# Nanobody designs against a DM2 domain-containing protein from Marchantiales

Target sequence: MVLPAVKAAAAAAAKAAKKAAPKVPKAPGAVGSHGLTKAFTVSPALKKFVGTAEISRTETMKKLWAYIKDKNLQDPMAKREIVCDETLKQLFPEKERINFLEIPRLLSAHFPKKGQS

Starting nanobody, numbered sequentially along the chain: QVQLVESGGGLVQAGGSLRLSCAASGSILDAYLMGWYRQAPGKQRELVAAIIMEGSTVYADSVKGRFTISRDNAKNTVYLQMNSLKPGDTAVYYCNLYKLDGDRWRFYWGQGTQVTVSS

Every structure here, and every gain, loss or tie in binding, was computed rather than measured.

Design 1. The replacements were p.Glu54Met in CDR2 and p.Phe107Leu in CDR3. Glu54 lay against target Lys62 and Trp65, its backbone hydrogen-bonded to target Lys69, while Phe107 touched target Leu101. The binder was predicted to hold more tightly than the start and became the running best. In a shifted pose, Met54 kept the same partners and Leu107 had none. Methionine may suit the tryptophan ring and lysine's hydrocarbon stem better than glutamate, though neither replacement was tested alone.

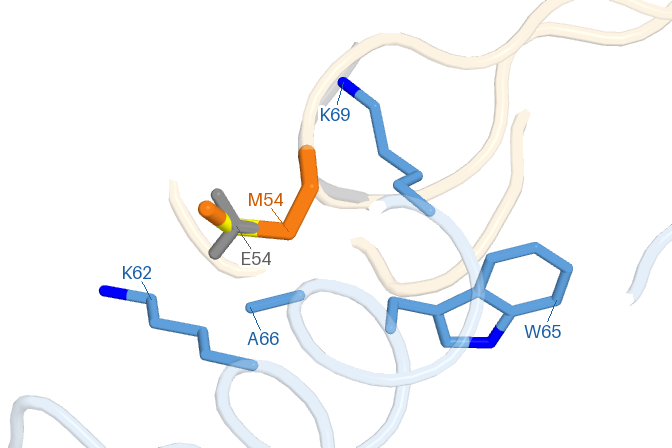
Replacement p.Glu54Met near target Lys62, Trp65 and Lys69, with the old side chain gray, the new one orange and target residues blue. Each close-up shows one of several predicted models, with close polar atoms joined by dashes; only those that persist from model to model count as bonds in the text.

Design 2. In CDR3, p.Arg104Trp changed a residue grazing target Lys114, and p.Trp105His one resting on target Arg57, Thr58, Met61 and Pro104. Following these replacements, the modelled complex was less stable, and both were dropped. Trp104 reached target Arg57, Pro104, Leu107, Ser108 and Phe111, but His105 made no lasting contact, and the binder's hydrogen bonds from Ser56 and Asp103 disappeared. The new packing apparently could not offset those losses.

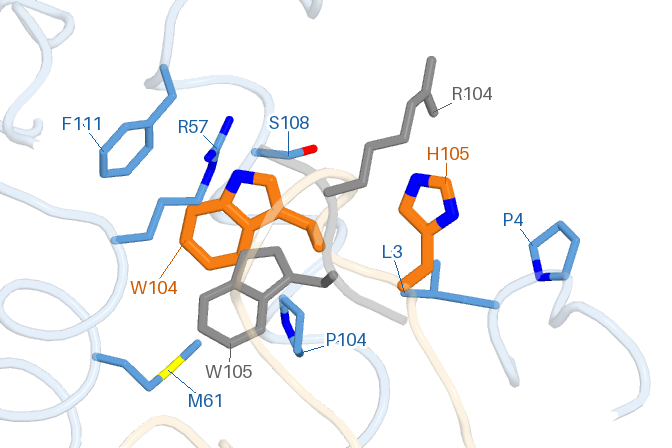
Replacements p.Arg104Trp and p.Trp105His near target Arg57, Met61, Pro104 and Phe111.

Design 3. This combined p.Leu33Asn in CDR1, p.Ile52Leu and p.Ser56Ile in CDR2, and p.Arg104Lys. Leu33 and Ile52 touched target Phe100, and Ile52 also target Trp65; Ser56 hydrogen-bonded to target Gln74, and Arg104 grazed target Lys114. Relative to the running best, predicted association weakened greatly, so nothing was kept. The binder docked differently: Leu52 retained both partners, Ile56 exchanged the hydrogen bond for contact with target Trp65, and Lys104 sat free. Asn33 only brushed target Phe100 and Leu101, plausibly being too polar for them.

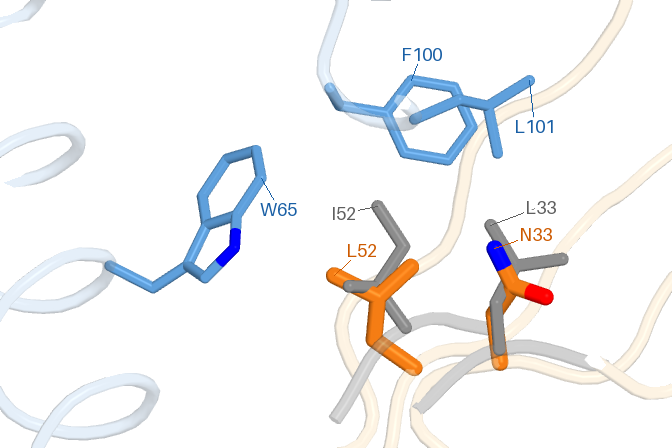
Replacements p.Ile52Leu and p.Leu33Asn near target Trp65, Phe100 and Leu101.

Design 4. Here p.Tyr32Phe in CDR1 accompanied p.Ser56Ala. Tyr32 nestled among target Met61, Trp65, Phe100 and Pro104, hydrogen-bonding to Trp65 and the Phe100 backbone; Ser56 bonded to target Gln74. The pair was a large predicted loss for binding and was discarded. No reliable pose emerged. Each replacement removed just a hydroxyl, suggesting that at least one of those groups helped position the binder.

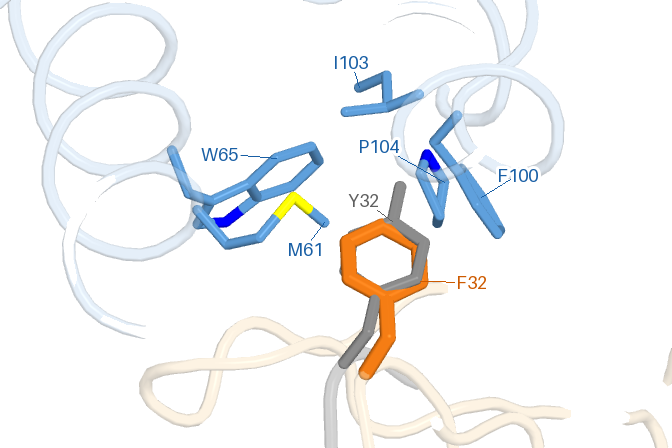
Replacement p.Tyr32Phe near target Met61, Trp65, Phe100 and Pro104.

Design 5. The replacements p.Leu33Arg and p.Ile52Phe changed two residues touching target Phe100, with Ile52 also against target Trp65. The binder was predicted to be far looser than the running best, which stayed. Its position was too uncertain to read contacts, but a charge and a bulky ring could each disturb a close hydrophobic fit.

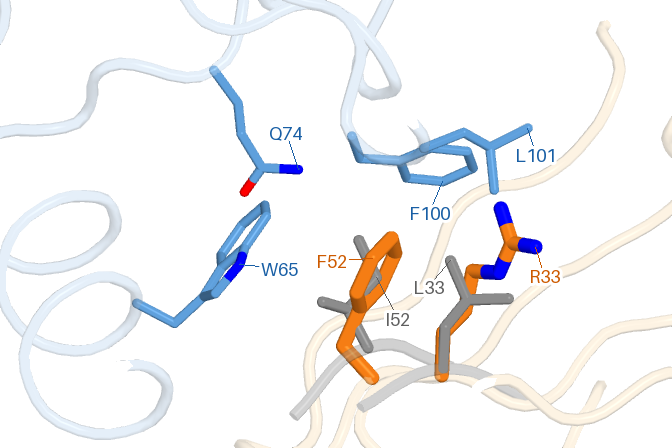
Replacements p.Ile52Phe and p.Leu33Arg near target Trp65, Phe100 and Leu101.

Design 6. In CDR2, p.Gly55Gln changed a residue skimming target Lys69, while p.Trp105Phe changed the ring on target Arg57, Thr58, Met61 and Pro104. Afterwards the computed complex was much less stable, and neither was retained. Gln55 found no partner, Phe105 held only target Met61 and Pro104, and binder Met54 lost target Lys62 and its bond to Lys69. Glycine may permit a CDR2 turn that glutamine strains, although the smaller ring could also have contributed.

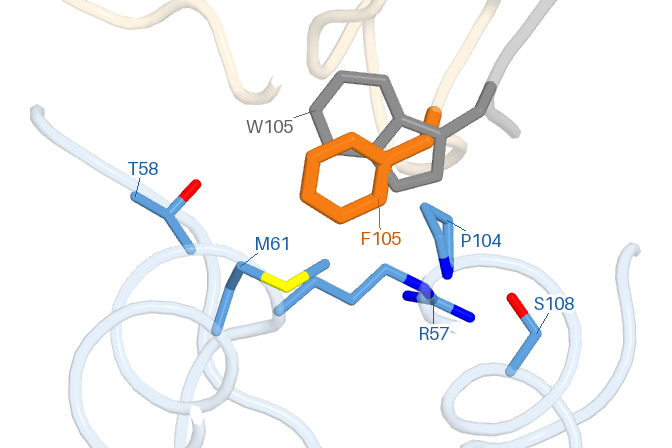
Replacement p.Trp105Phe near target Arg57, Thr58, Met61 and Pro104.

Design 7. This paired p.Tyr32Thr, at the residue surrounded by target Met61, Trp65, Phe100 and Pro104, with p.Leu100Ile, at a CDR3 residue touching target Arg57. Against the running best, modelled association weakened sharply, and the pair was set aside. Ile100 spread onto target Gly35, Leu36, Arg57 and Thr58, but Thr32 reached only target Met61, and CDR2 lost its bonds to target Lys69 and Gln74. Threonine was probably too short to stand in for tyrosine.

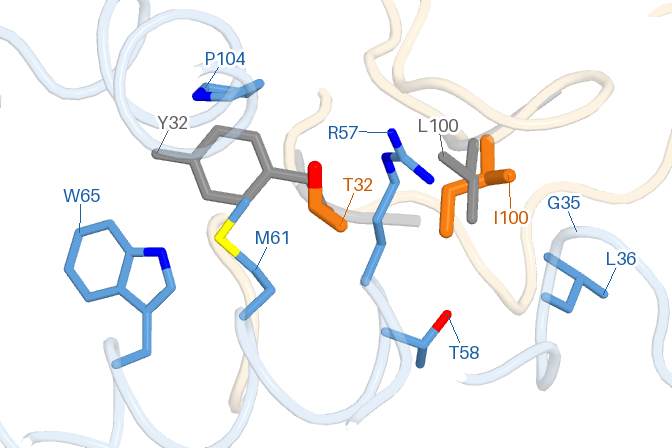
Replacements p.Tyr32Thr and p.Leu100Ile near target Leu36, Arg57, Met61 and Trp65.

Design 8. Both p.Tyr98His and p.Asp103Glu lay in CDR3, where Tyr98 touched target Leu101 and Pro104, and the Asp103 backbone bonded to target Arg57. The pair was predicted to be roughly binding-neutral, leaving the running best unchanged. His98 kept only target Pro104, while Glu103 preserved the bond and added target Phe40. A small loss and gain may have cancelled.

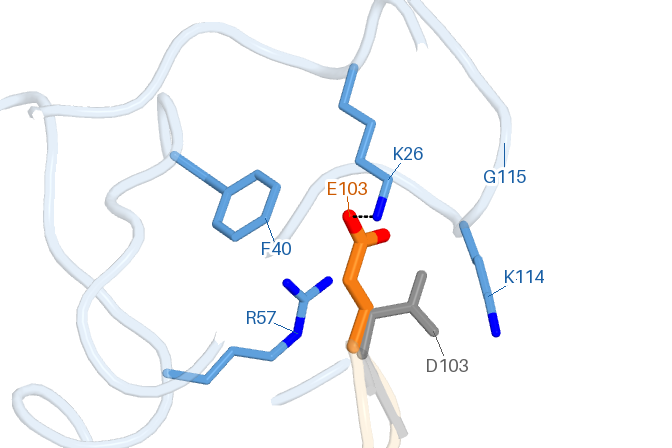
Replacement p.Asp103Glu near target Phe40, Arg57 and Lys114.

Design 9. Next came p.Leu33Phe, at the contact with target Phe100, and p.Asp103Asn, at the backbone bond to target Arg57. The binder was expected to be far looser than the running best and was not pursued. Phe33 touched target Phe100 and Leu101, but Asn103 lost the bond, and binder Trp105 slipped off target Thr58. The larger ring may have displaced the binder, or removing a negative charge beside an arginine may have cost attraction.

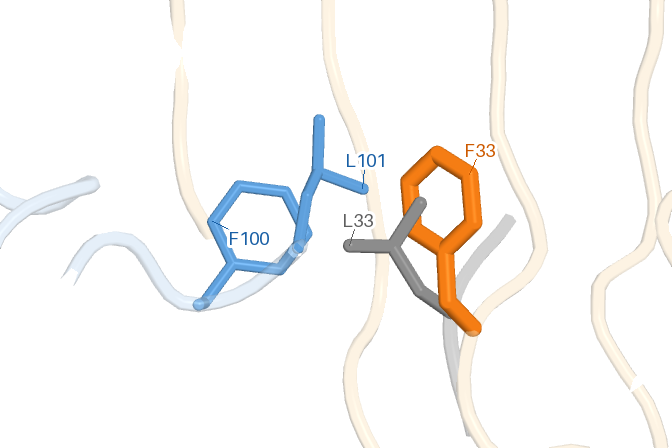
Replacement p.Leu33Phe near target Phe100 and Leu101.

Design 10. Within CDR2, p.Ser56Phe changed the hydrogen-bond partner of target Gln74, and p.Val58Phe a residue against target Lys79 and Phe100. With these, the modelled complex was more stable, making this the running best. Phe56 lay across target Trp65, Ile68, Lys69 and Gln74, and Phe58 added target Arg80. Binder Met53 and Met54 also gained packing, although Tyr32 lost its bond to target Trp65. The rings probably covered surface that smaller residues had left open, outweighing the lost hydrogen bonds.

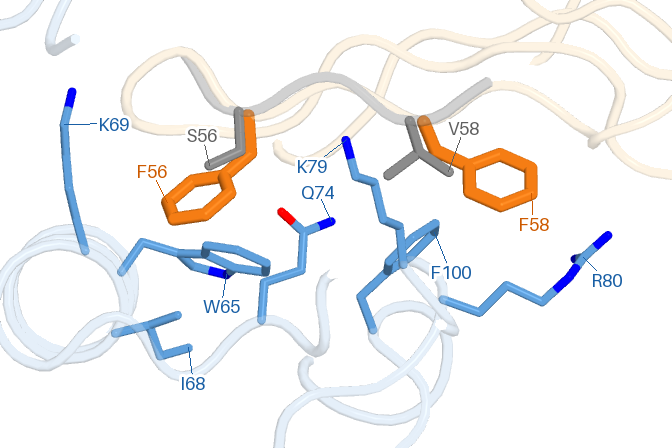
Replacements p.Val58Phe and p.Ser56Phe near target Trp65, Ile68, Lys79, Arg80 and Phe100.

Design 11. This joined p.Leu29Ser and p.Asp30Gly in CDR1 with p.Trp105Tyr and p.Leu107His. Asp30 touched target Leu36, and Trp105 target Arg57, Met61 and Pro104; neither leucine had a steady partner. Relative to the running best, predicted association strengthened, and all four were carried forward. Ser29 and Gly30 brushed target Leu36, Tyr105 kept target Met61 and Pro104, and His107 stayed free. These contacts do not explain the gain. Tyr105 had the same partners as Phe105 in design 6, so a smaller ring there was not necessarily harmful.

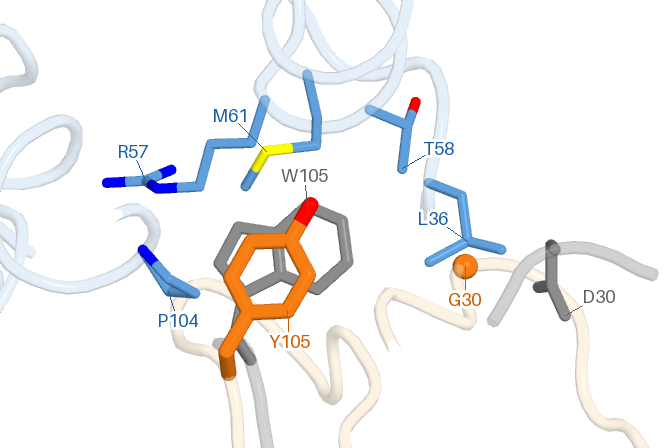
Replacements p.Trp105Tyr and p.Asp30Gly near target Leu36, Arg57, Met61 and Pro104.

Design 12. The replacements were p.Tyr32Met and p.Leu33His. Tyr32 packed against target Met61, Trp65 and Pro104 and bonded to the backbone of target Phe100, whose side chain Leu33 touched. Together they were a large computed loss for binding and were dropped. The complex could not be modelled with confidence. Methionine lacks tyrosine's ring and hydroxyl, and histidine is more polar than leucine, so either could be responsible.

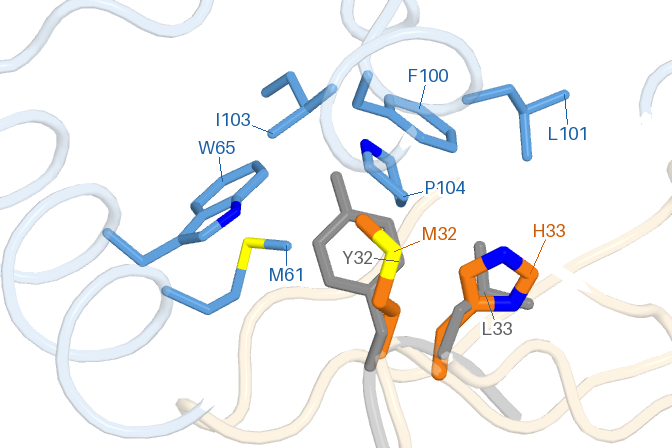
Replacements p.Tyr32Met and p.Leu33His near target Met61, Trp65, Phe100 and Pro104.

Design 13. Here p.Met54Gly changed a residue lying on target Lys62, Trp65 and Ala66, and p.His107Pro one without steady contact. The binder was predicted to be looser than the running best, which stood. Gly54 merely skimmed target Trp65 and Lys69, and Pro107 remained unengaged. Lost side-chain packing is the simplest explanation, though proline may also have altered CDR3.

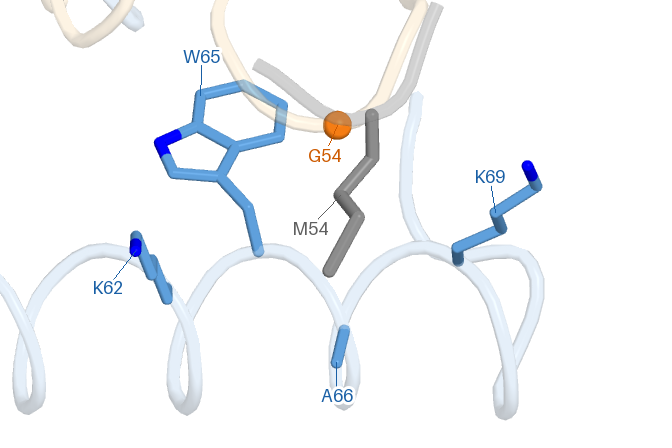
Replacement p.Met54Gly near target Lys62, Trp65, Ala66 and Lys69.

Design 14. This combined p.Tyr32Met with p.Tyr105Asp. Both tyrosines touched target Met61 and Pro104, and Tyr32 also met target Trp65 and the Phe100 backbone. Following the replacements, predicted stability fell steeply, and neither was kept. No dependable pose was found. Removing both rings and introducing a charge probably left this nonpolar patch poorly covered.

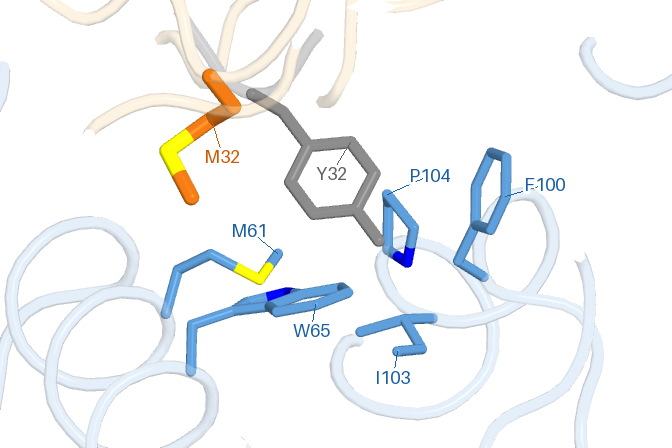
Replacement p.Tyr32Met near target Met61, Trp65, Phe100 and Pro104.

Design 15. The replacements were p.Leu33Ile, p.Thr57Trp, p.Phe58Met and p.Tyr98His. Leu33 touched target Phe100, the Thr57 backbone bonded to target Gln74, Phe58 met target Lys79, Arg80 and Phe100, and Tyr98 touched target Pro104. Compared with the running best, computed association weakened greatly, and the set was discarded. Ile33, Met58 and His98 kept those partners, but Trp57 lost the bond, and binder Met53 and Met54 left target Trp65. This suggests that CDR2 was unseated, perhaps by the bulky tryptophan.

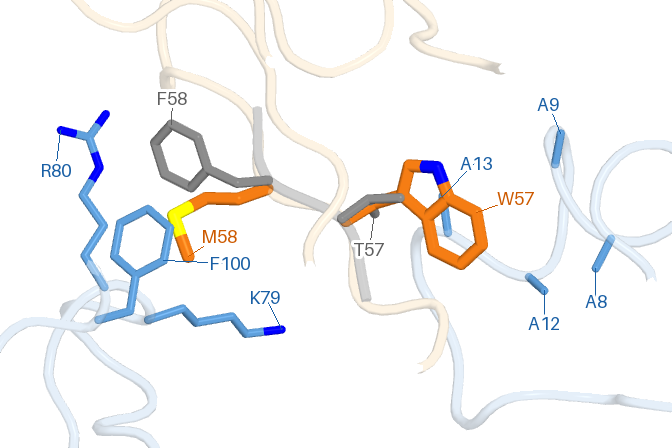
Replacements p.Phe58Met and p.Thr57Trp near target Lys79, Arg80 and Phe100.

Design 16. This paired p.Leu33Trp, beside target Phe100, with p.Met54Val, beside target Lys62, Trp65 and Ala66. It was a large predicted loss for binding and was not kept. Trp33 added target Leu101, as Phe33 had. Val54 touched target Trp65 and Lys69, with a backbone bond to the latter, but lost Lys62 and Ala66. Excess bulk at binder position 33 or insufficient reach at 54 could explain the result.

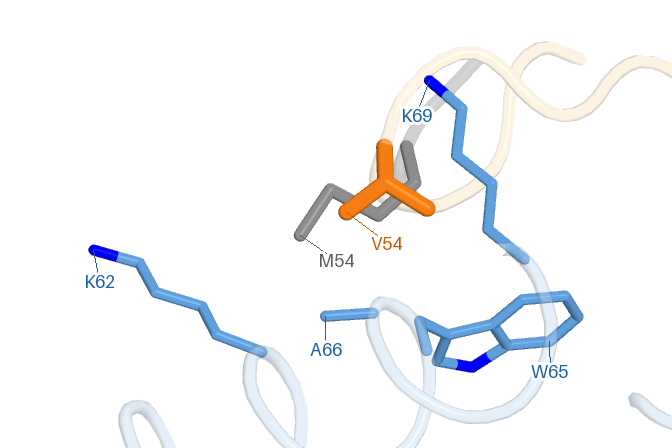
Replacement p.Met54Val near target Lys62, Trp65, Ala66 and Lys69.

The overall best was design 11, with a confidently modelled interface and far stronger predicted binding than the start. It carried p.Leu29Ser, p.Asp30Gly, p.Glu54Met, p.Ser56Phe, p.Val58Phe, p.Trp105Tyr and p.Phe107His.

Final sequence: QVQLVESGGGLVQAGGSLRLSCAASGSISGAYLMGWYRQAPGKQRELVAAIIMMGFTFYADSVKGRFTISRDNAKNTVYLQMNSLKPGDTAVYYCNLYKLDGDRYRHYWGQGTQVTVSS

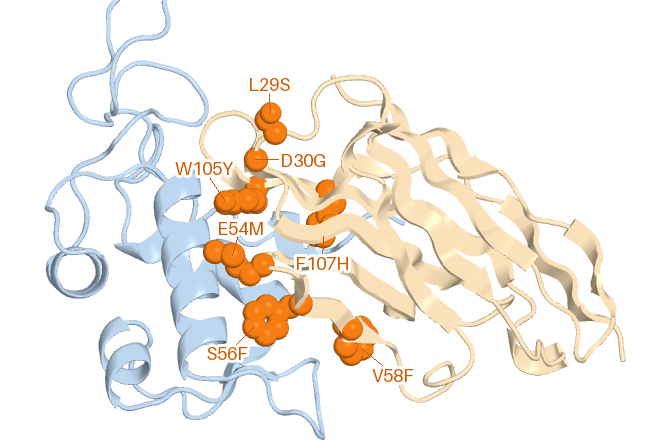
The whole final complex, with the target pale blue, the binder pale orange and side chains differing from the start as orange spheres.

The predictions favor a binder that covers the target's helical patch of Met61, Trp65, Phe100 and Pro104. On the binder, they favor tyrosine at 32, with its hydroxyl reaching the target backbone, and the medium-sized aliphatic Leu33 and Ile52 against target Phe100. They also favor long, nonpolar methionine at 54, phenylalanines at 56 and 58 extending toward target Ile68 and Arg80, and tyrosine or tryptophan at 105. Backbone bonds from binder Thr57 to target Gln74 and from binder Asp103 to target Arg57 appear worth preserving.

Because replacements always came in groups, the cautions are inferences too. The predictions argue against replacing binder Tyr32 or Leu33, even conservatively, shortening Met54, enlarging Gly55 or Thr57, or placing histidine or aspartate at 105. New contacts at the edge did not appear to compensate for loosening the central patch.